Shaping a nanobody against a bacterial mRNA interferase

The surface at issue on this mRNA interferase mixes strands with loops and is largely polar, with charged groups among a few hydrophobic side chains. Polar groups are already well served by water, so a binder has to replace the hydrogen bonds it displaces while fitting closely enough to gain from the exchange.

Target sequence: MERGEIWLVSLDPTAGHEQQGTRPVLIVTPAAFNRVTRLPVVVPVTSGGNFARTAGFAVSLDGAGIRTTGVVRCDQPRTIDMKARGGKRLERVPEAIMDDVLGRLATILT

Starting nanobody sequence: QVQLQESGGGLVQPGGSLRLSCAASGTGASLNDMGWYRQAPGKERELVASIYGGDLIYYAESVEGRFTISRDNVKNTLYLQMNSLKPEDTAMYYCRDEDSGSWGQGTQVTVSS

In silico complex, binder last:
Amino acid sequence: MERGEIWLVSLDPTAGHEQQGTRPVLIVTPAAFNRVTRLPVVVPVTSGGNFARTAGFAVSLDGAGIRTTGVVRCDQPRTIDMKARGGKRLERVPEAIMDDVLGRLATILT
Amino acid sequence: QVQLQESGGGLVQPGGSLRLSCAASGTGASLNDMGWYRQAPGKERELVASIYGGDLIYYAESVEGRFTISRDNVKNTLYLQMNSLKPEDTAMYYCRDEDSGSWGQGTQVTVSS
Repeated sequence: MERGEIWLVSLDPTAGHEQQGTRPVLIVTPAAFNRVTRLPVVVPVTSGGNFARTAGFAVSLDGAGIRTTGVVRCDQPRTIDMKARGGKRLERVPEAIMDDVLGRLATILT
Repeated sequence: QVQLQESGGGLVQPGGSLRLSCAASGTGASLNDMGWYRQAPGKERELVASIYGGDLIYYAESVEGRFTISRDNVKNTLYLQMNSLKPEDTAMYYCRDEDSGSWGQGTQVTVSS
């Protein structure tokens, strides 16, 4: 598992405003961390809904030249056990998308 | 509120085929992020097939090559074509809108000789 990979995985169970369902997620943690911990931090991808409330934390994948479409929800970083959840690797995002996502995460965390 | 209704289940012999339908209606109903799940008696509900953004398709290993998920955006209906059915495919089948978390009520598929 490497930073920039998109995996398909179930995020359930969830509660309240947490992003639910089986959907693509983007790995944001580096490979060395993921290998040691087995617990990557991911951000969910969604194709639905109006994100006006979170618009500053949404990174569009549309037009990025990849198969996965929709927006990366940088407001919901989440630690998951990808293997235990039966995740399946789909593809990688372009470096420019990954840089944008990391920049938005930095505004939340710092 | 998204409302989902499955149909097309039934009794079929091994090797047979069925096509399940999931009609979506209500406010915010779309077929962008949809899944088919199944639950056999005494087992946990499991993902069988999913479609994301109308383009990315996943199949569980146990059904790959036999089942096909598709959608008709004009009819607002999700389909699961099930071919080469086996007794272990016997289950209640549910469609789910992954965005809203809404479930249908399910349709029974029974495969026995």

Residues are numbered sequentially along each chain, without an antibody numbering scheme. Every structure and outcome here comes from computation, and none has been measured. Each candidate is built on the baseline, the best design so far, and compared with it. The first baseline is the starting nanobody, which cannot be placed on the target with confidence.

Candidate 1. Here is how G53L+D55E fares: it is predicted to bind worse than the baseline. In the binder's CDR2, a flexible glycine acquires a branched side chain and an acid grows by one carbon. Neither design has a trustworthy placement, so contacts cannot explain the loss or apportion it between the changes.

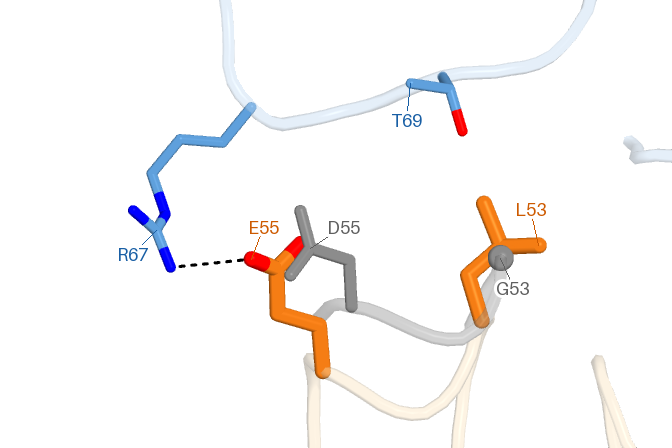
G53L+D55E near target R67 and T69, with old side chains in gray, new ones in orange and target residues in blue. Throughout, dashed lines are the polar contacts of just the one model drawn; the text counts only contacts that most of the models share.

Candidate 2. Carrying D33F+R96T, the nanobody is probably a weaker binder than the baseline. It trades a CDR1 acid for an aromatic ring and a CDR3 arginine for a short, neutral side chain. Giving up charges could be costly against a polar surface, but the binding mode remains unresolved.

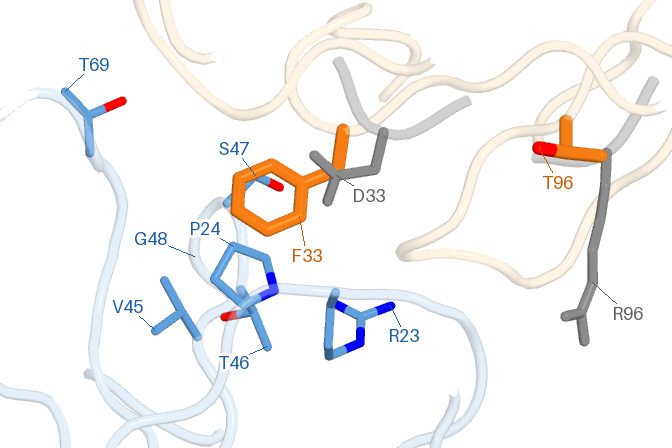
D33F+R96T with target R23, P24, T46 and S47.

Candidate 3. Computationally, Y52I compares unfavorably with the baseline. This CDR2 position loses its ring and hydroxyl for a compact aliphatic group. With neither version docked reliably, no particular contact can be blamed.

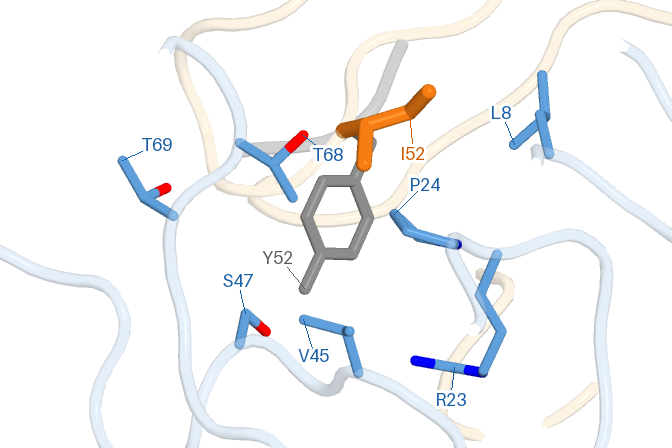
Y52I with target L8, R23, P24 and T69.

Candidate 4. For Y52F+G101L, the prediction is poorer binding. The CDR2 ring stays but sheds its hydroxyl, while a CDR3 glycine becomes leucine. Both changes add hydrophobic character, and the complex stays too uncertain to say which matters.

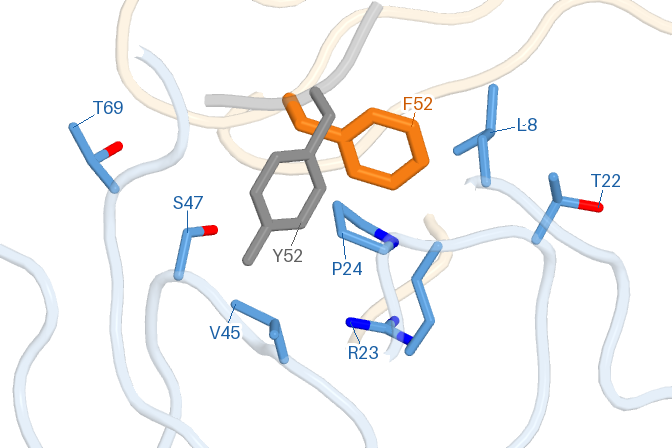
Y52F with target L8, R23 and P24.

Candidate 5. With E98N+S100T, the nanobody probably binds no differently from the baseline. In CDR3, an acid becomes a shorter amide and a serine gains a methyl group. A tie between two poorly placed designs says little about what either position needs.

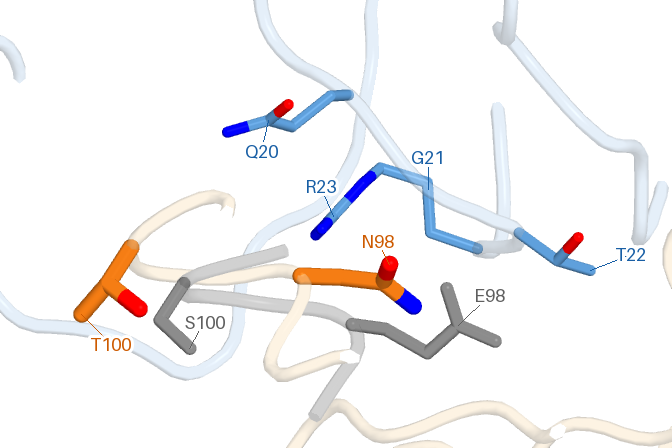
E98N+S100T with target Q20, G21, T22 and R23.

Candidate 6. In the calculation, R96P binds comparably to the baseline. Proline removes a positive charge and constrains the backbone at the start of CDR3. Even this drastic change leaves the placement unsettled.

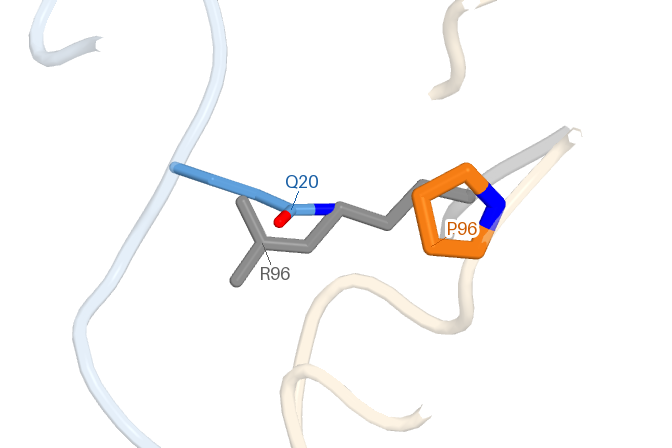
R96P near target Q20, with the old binder laid onto the new pose.

Candidate 7. The G101S variant is predicted to bind the target worse. Serine adds only a small polar group to the binder's CDR3, though it also narrows the backbone's options. That restriction may matter, but there are no dependable contacts to check it against.

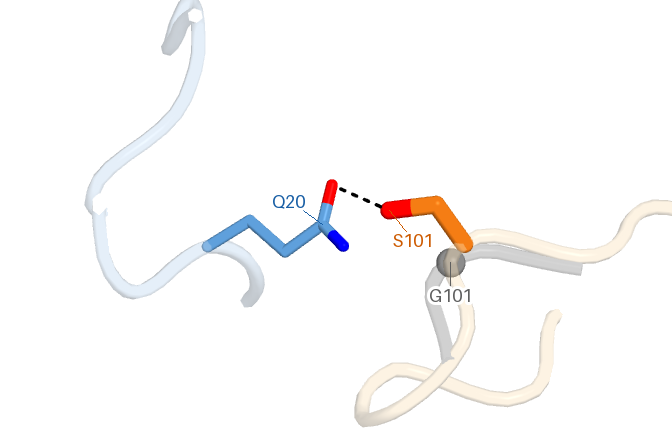
G101S near target Q20.

Candidate 8. Carrying L56G, the nanobody is probably a stronger binder, and it becomes the baseline. The model now settles on a binding mode, in which G56 of CDR2 just grazes target R67. So light a contact is unlikely to account for the gain. More plausibly, removing the leucine clears an obstruction or lets the loop bend in a way that glycine permits.

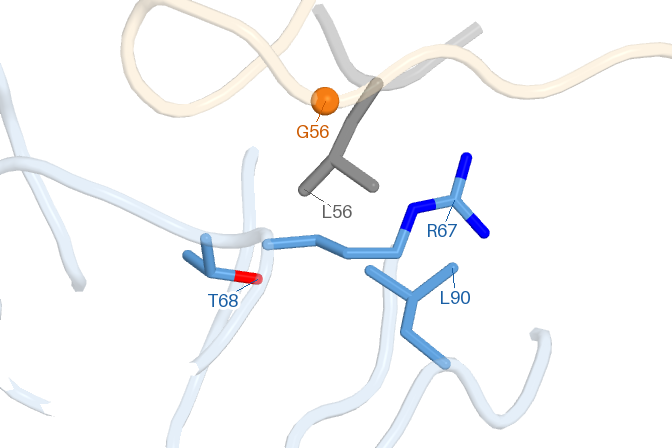
L56G with target R67, T68 and L90.

Candidate 9. Computationally, G56F compares unfavorably with the new baseline. The brush against target R67 gives way to an uncertain placement of the whole nanobody. Phenylalanine thus behaves like the original leucine, suggesting that this part of CDR2 has little room for bulk.

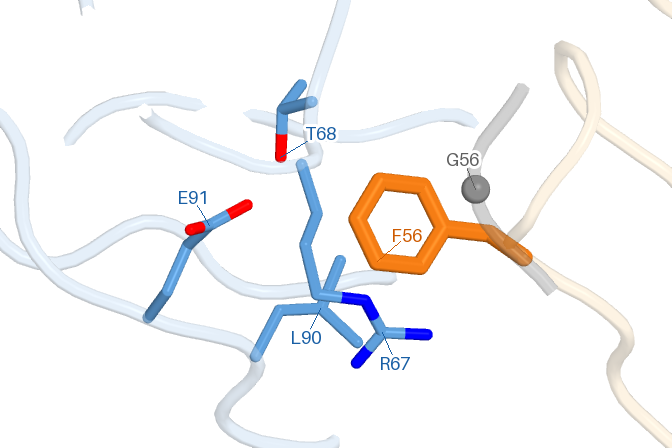
G56F with target R67, T68, L90 and E91.

Candidate 10. For N32T+D33N, the model predicts weaker binding. In the baseline's CDR1, N32 rests against target S47, while D33 forms a salt bridge with target R23 and a hydrogen bond to S47. The variant no longer docks convincingly. Asparagine keeps the shape of aspartate without its charge, so the missing salt bridge is a natural suspect, although N32T may contribute.

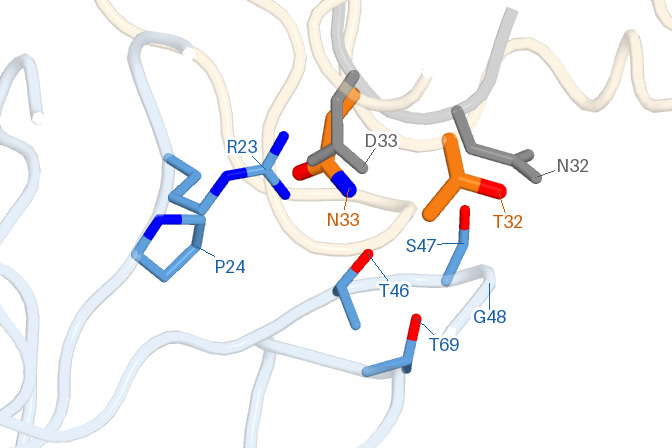
N32T+D33N with target R23, T46 and S47.

Candidate 11. With Y52I+D99E, the nanobody is expected to bind far more strongly, and both changes enter the baseline. In CDR2, Y52 lay against target L8, P24, T68 and L90, whereas the smaller I52 sits against R23 and P24. In CDR3, D99 had a salt bridge with target R23 and a backbone hydrogen bond to Q20. E99 keeps the salt bridge and also hydrogen-bonds to target Q19 and T46, plausibly through its longer reach. Elsewhere, binder D33 gains hydrogen bonds to T46 and the backbone of S47, and packs against S47, while binder G53 loses a backbone-to-backbone bond with target T69. The interface appears to reseat around R23. Y52I alone was unfavorable in the starting design, but that background still had L56, and D99E is not tested alone, so the credit stays with the pair.

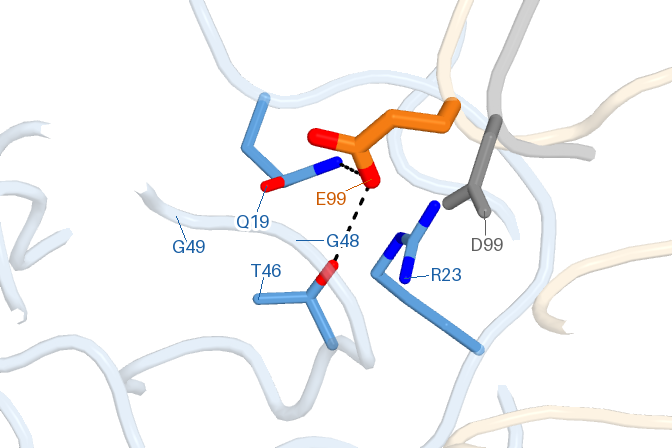
D99E with target Q19, R23 and T46.

Candidate 12. In the calculation, G56Y binds far less favorably than the baseline. The backbone of binder G56 now hydrogen-bonds to target T69, and with tyrosine there the complex loses its defined arrangement. Leucine, phenylalanine and tyrosine all trail glycine here, which suggests that a large side chain keeps CDR2 from lying close to the target's loop.

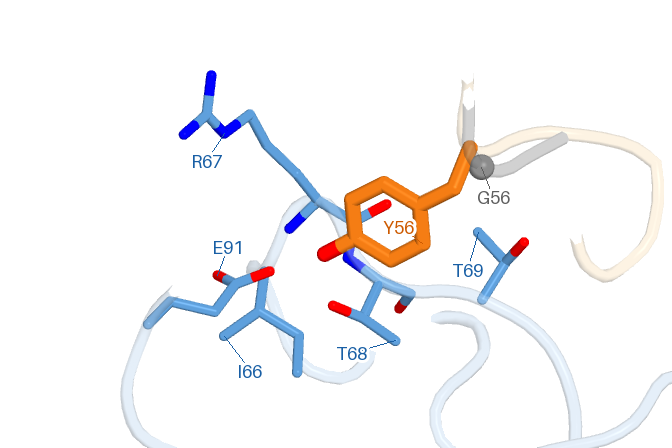
G56Y laid onto the earlier design's pose, with target R67, T68 and T69.

Candidate 13. The D55L variant is predicted to bind far worse. D55, in CDR2, packs against target T69 and hydrogen-bonds to it through its own backbone, and the leucine version cannot be placed reliably. Leucine could in principle make the same backbone bond, so the contacts leave the loss unexplained. Aspartate often stabilizes tight turns and may be holding this one in shape.

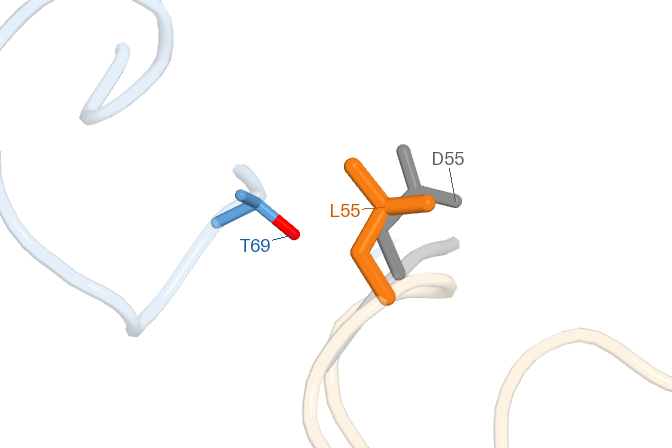
D55L beside target T69.

Candidate 14. Carrying G54Y+S100A, the nanobody is probably a far weaker binder than the baseline. G54 in CDR2 only skimmed target S47 and T69. Y54 makes a backbone hydrogen bond to T69, and binder G53 gains one to S47, but G53 and G56 lose their backbone bonds to T69, and D55 no longer packs against it. In CDR3, A100 retains the backbone bond that S100 made to target Q20. The disruption centers on CDR2, which points toward the tyrosine, though the changes are not separated.

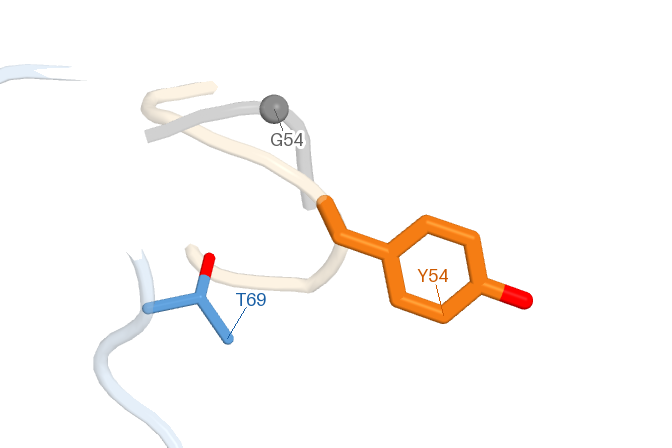
G54Y beside target T69.

Candidate 15. Computationally, G53S falls far behind the baseline. G53 is another CDR2 residue whose backbone hydrogen-bonds to target T69, and serine leaves the binding mode in doubt. If so small an addition is this costly, the position probably needs glycine's backbone freedom or has no spare room. The earlier result with G53L+D55E is consistent with either reading.

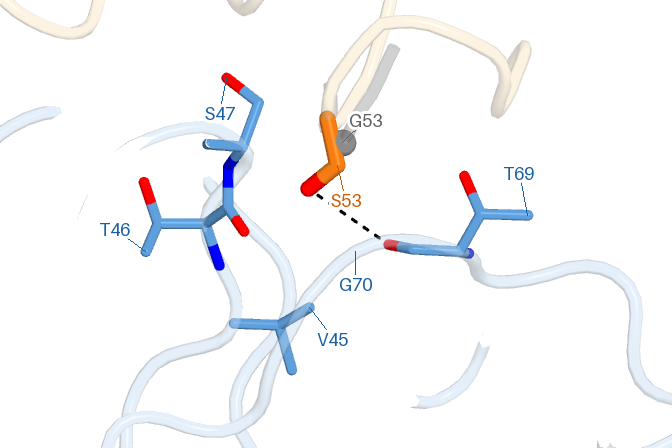
G53S with target T46, S47, T69 and G70.

Candidate 16. For G101Q, the prediction is far poorer binding. G101 makes only glancing contact with target Q20, yet with glutamine the model no longer finds a convincing complex. Serine here was also unfavorable, as was leucine alongside Y52F. The glycine may let CDR3 bend so that the preceding residues meet the target.

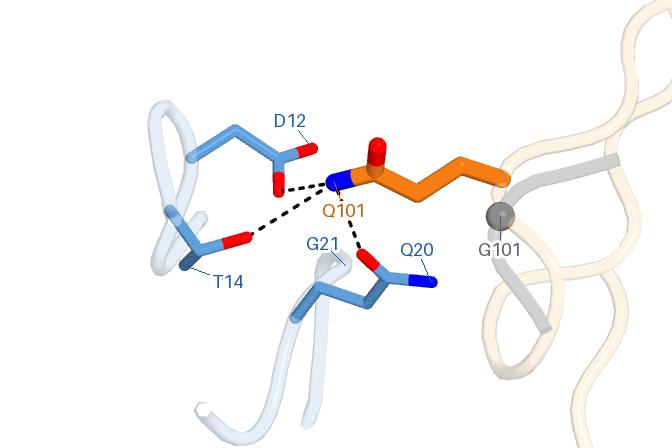
G101Q with target D12, T14, Q20 and G21.

Candidate 17. With N32M, the nanobody is probably a stronger binder, and the change is kept. This CDR1 position packs against target S47 both before and after, so no new partner explains the gain. Methionine's flexible, nonpolar side chain may fit more snugly, or cost less to remove from water than an amide.

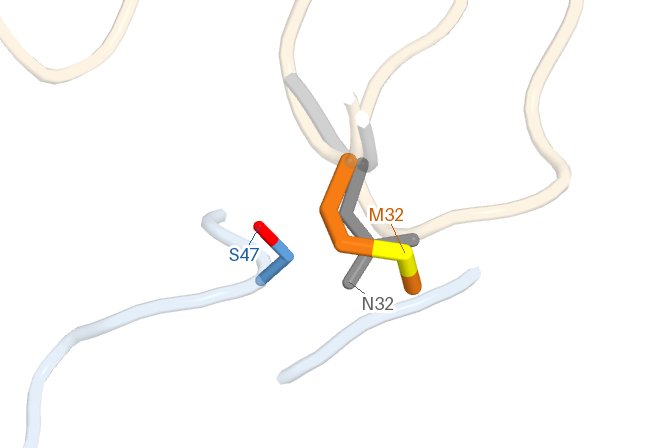
N32M beside target S47.

The best design overall carries N32M+Y52I+L56G+D99E. It is predicted to bind far better than the starting nanobody, with a confidently modelled interface.

Final nanobody sequence: QVQLQESGGGLVQPGGSLRLSCAASGTGASLMDMGWYRQAPGKERELVASIIGGDGIYYAESVEGRFTISRDNVKNTLYLQMNSLKPEDTAMYYCRDEESGSWGQGTQVTVSS

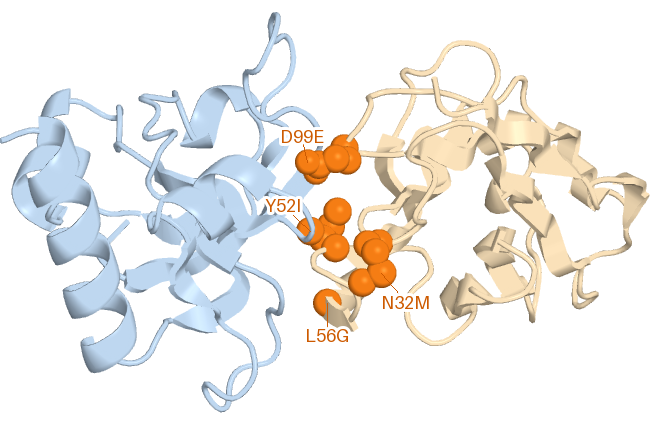
The final complex, with the target in pale blue, the binder in pale orange and the side chains that differ from the start as orange spheres.

The predictions favor a binder that meets target R23 with acidic side chains. D33 and E99 both form salt bridges with it and hydrogen-bond to target T46, with D33 also engaging S47 and E99 reaching Q19. Nonpolar side chains flank this network: binder M32 against S47, and I52 against R23 and P24.

Target T69 appears to want a close approach by the binder's backbone, supplied by I52, G53, D55 and G56 of CDR2. The predictions favor glycine at 53 and 56, aspartate at 55 and, less certainly, glycine at 54. In CDR3, the backbones of E99 and S100 bond to target Q20, and glycine is preferred at 101.

The modelled interface also uses binder Y58 against target L8, P24 and L90, framework Y37 hydrogen-bonded to T22, R96 paired with target D12, and E98 lying along G21 to R23. Their side-chain needs are less clear, since the tyrosines are never varied and the others change only before a binding mode emerges. What the predictions most consistently argue against is adding side chains at the CDR2 glycines or G101, and giving up the aspartates at 33 and 55, although D33 is only ever replaced alongside another change.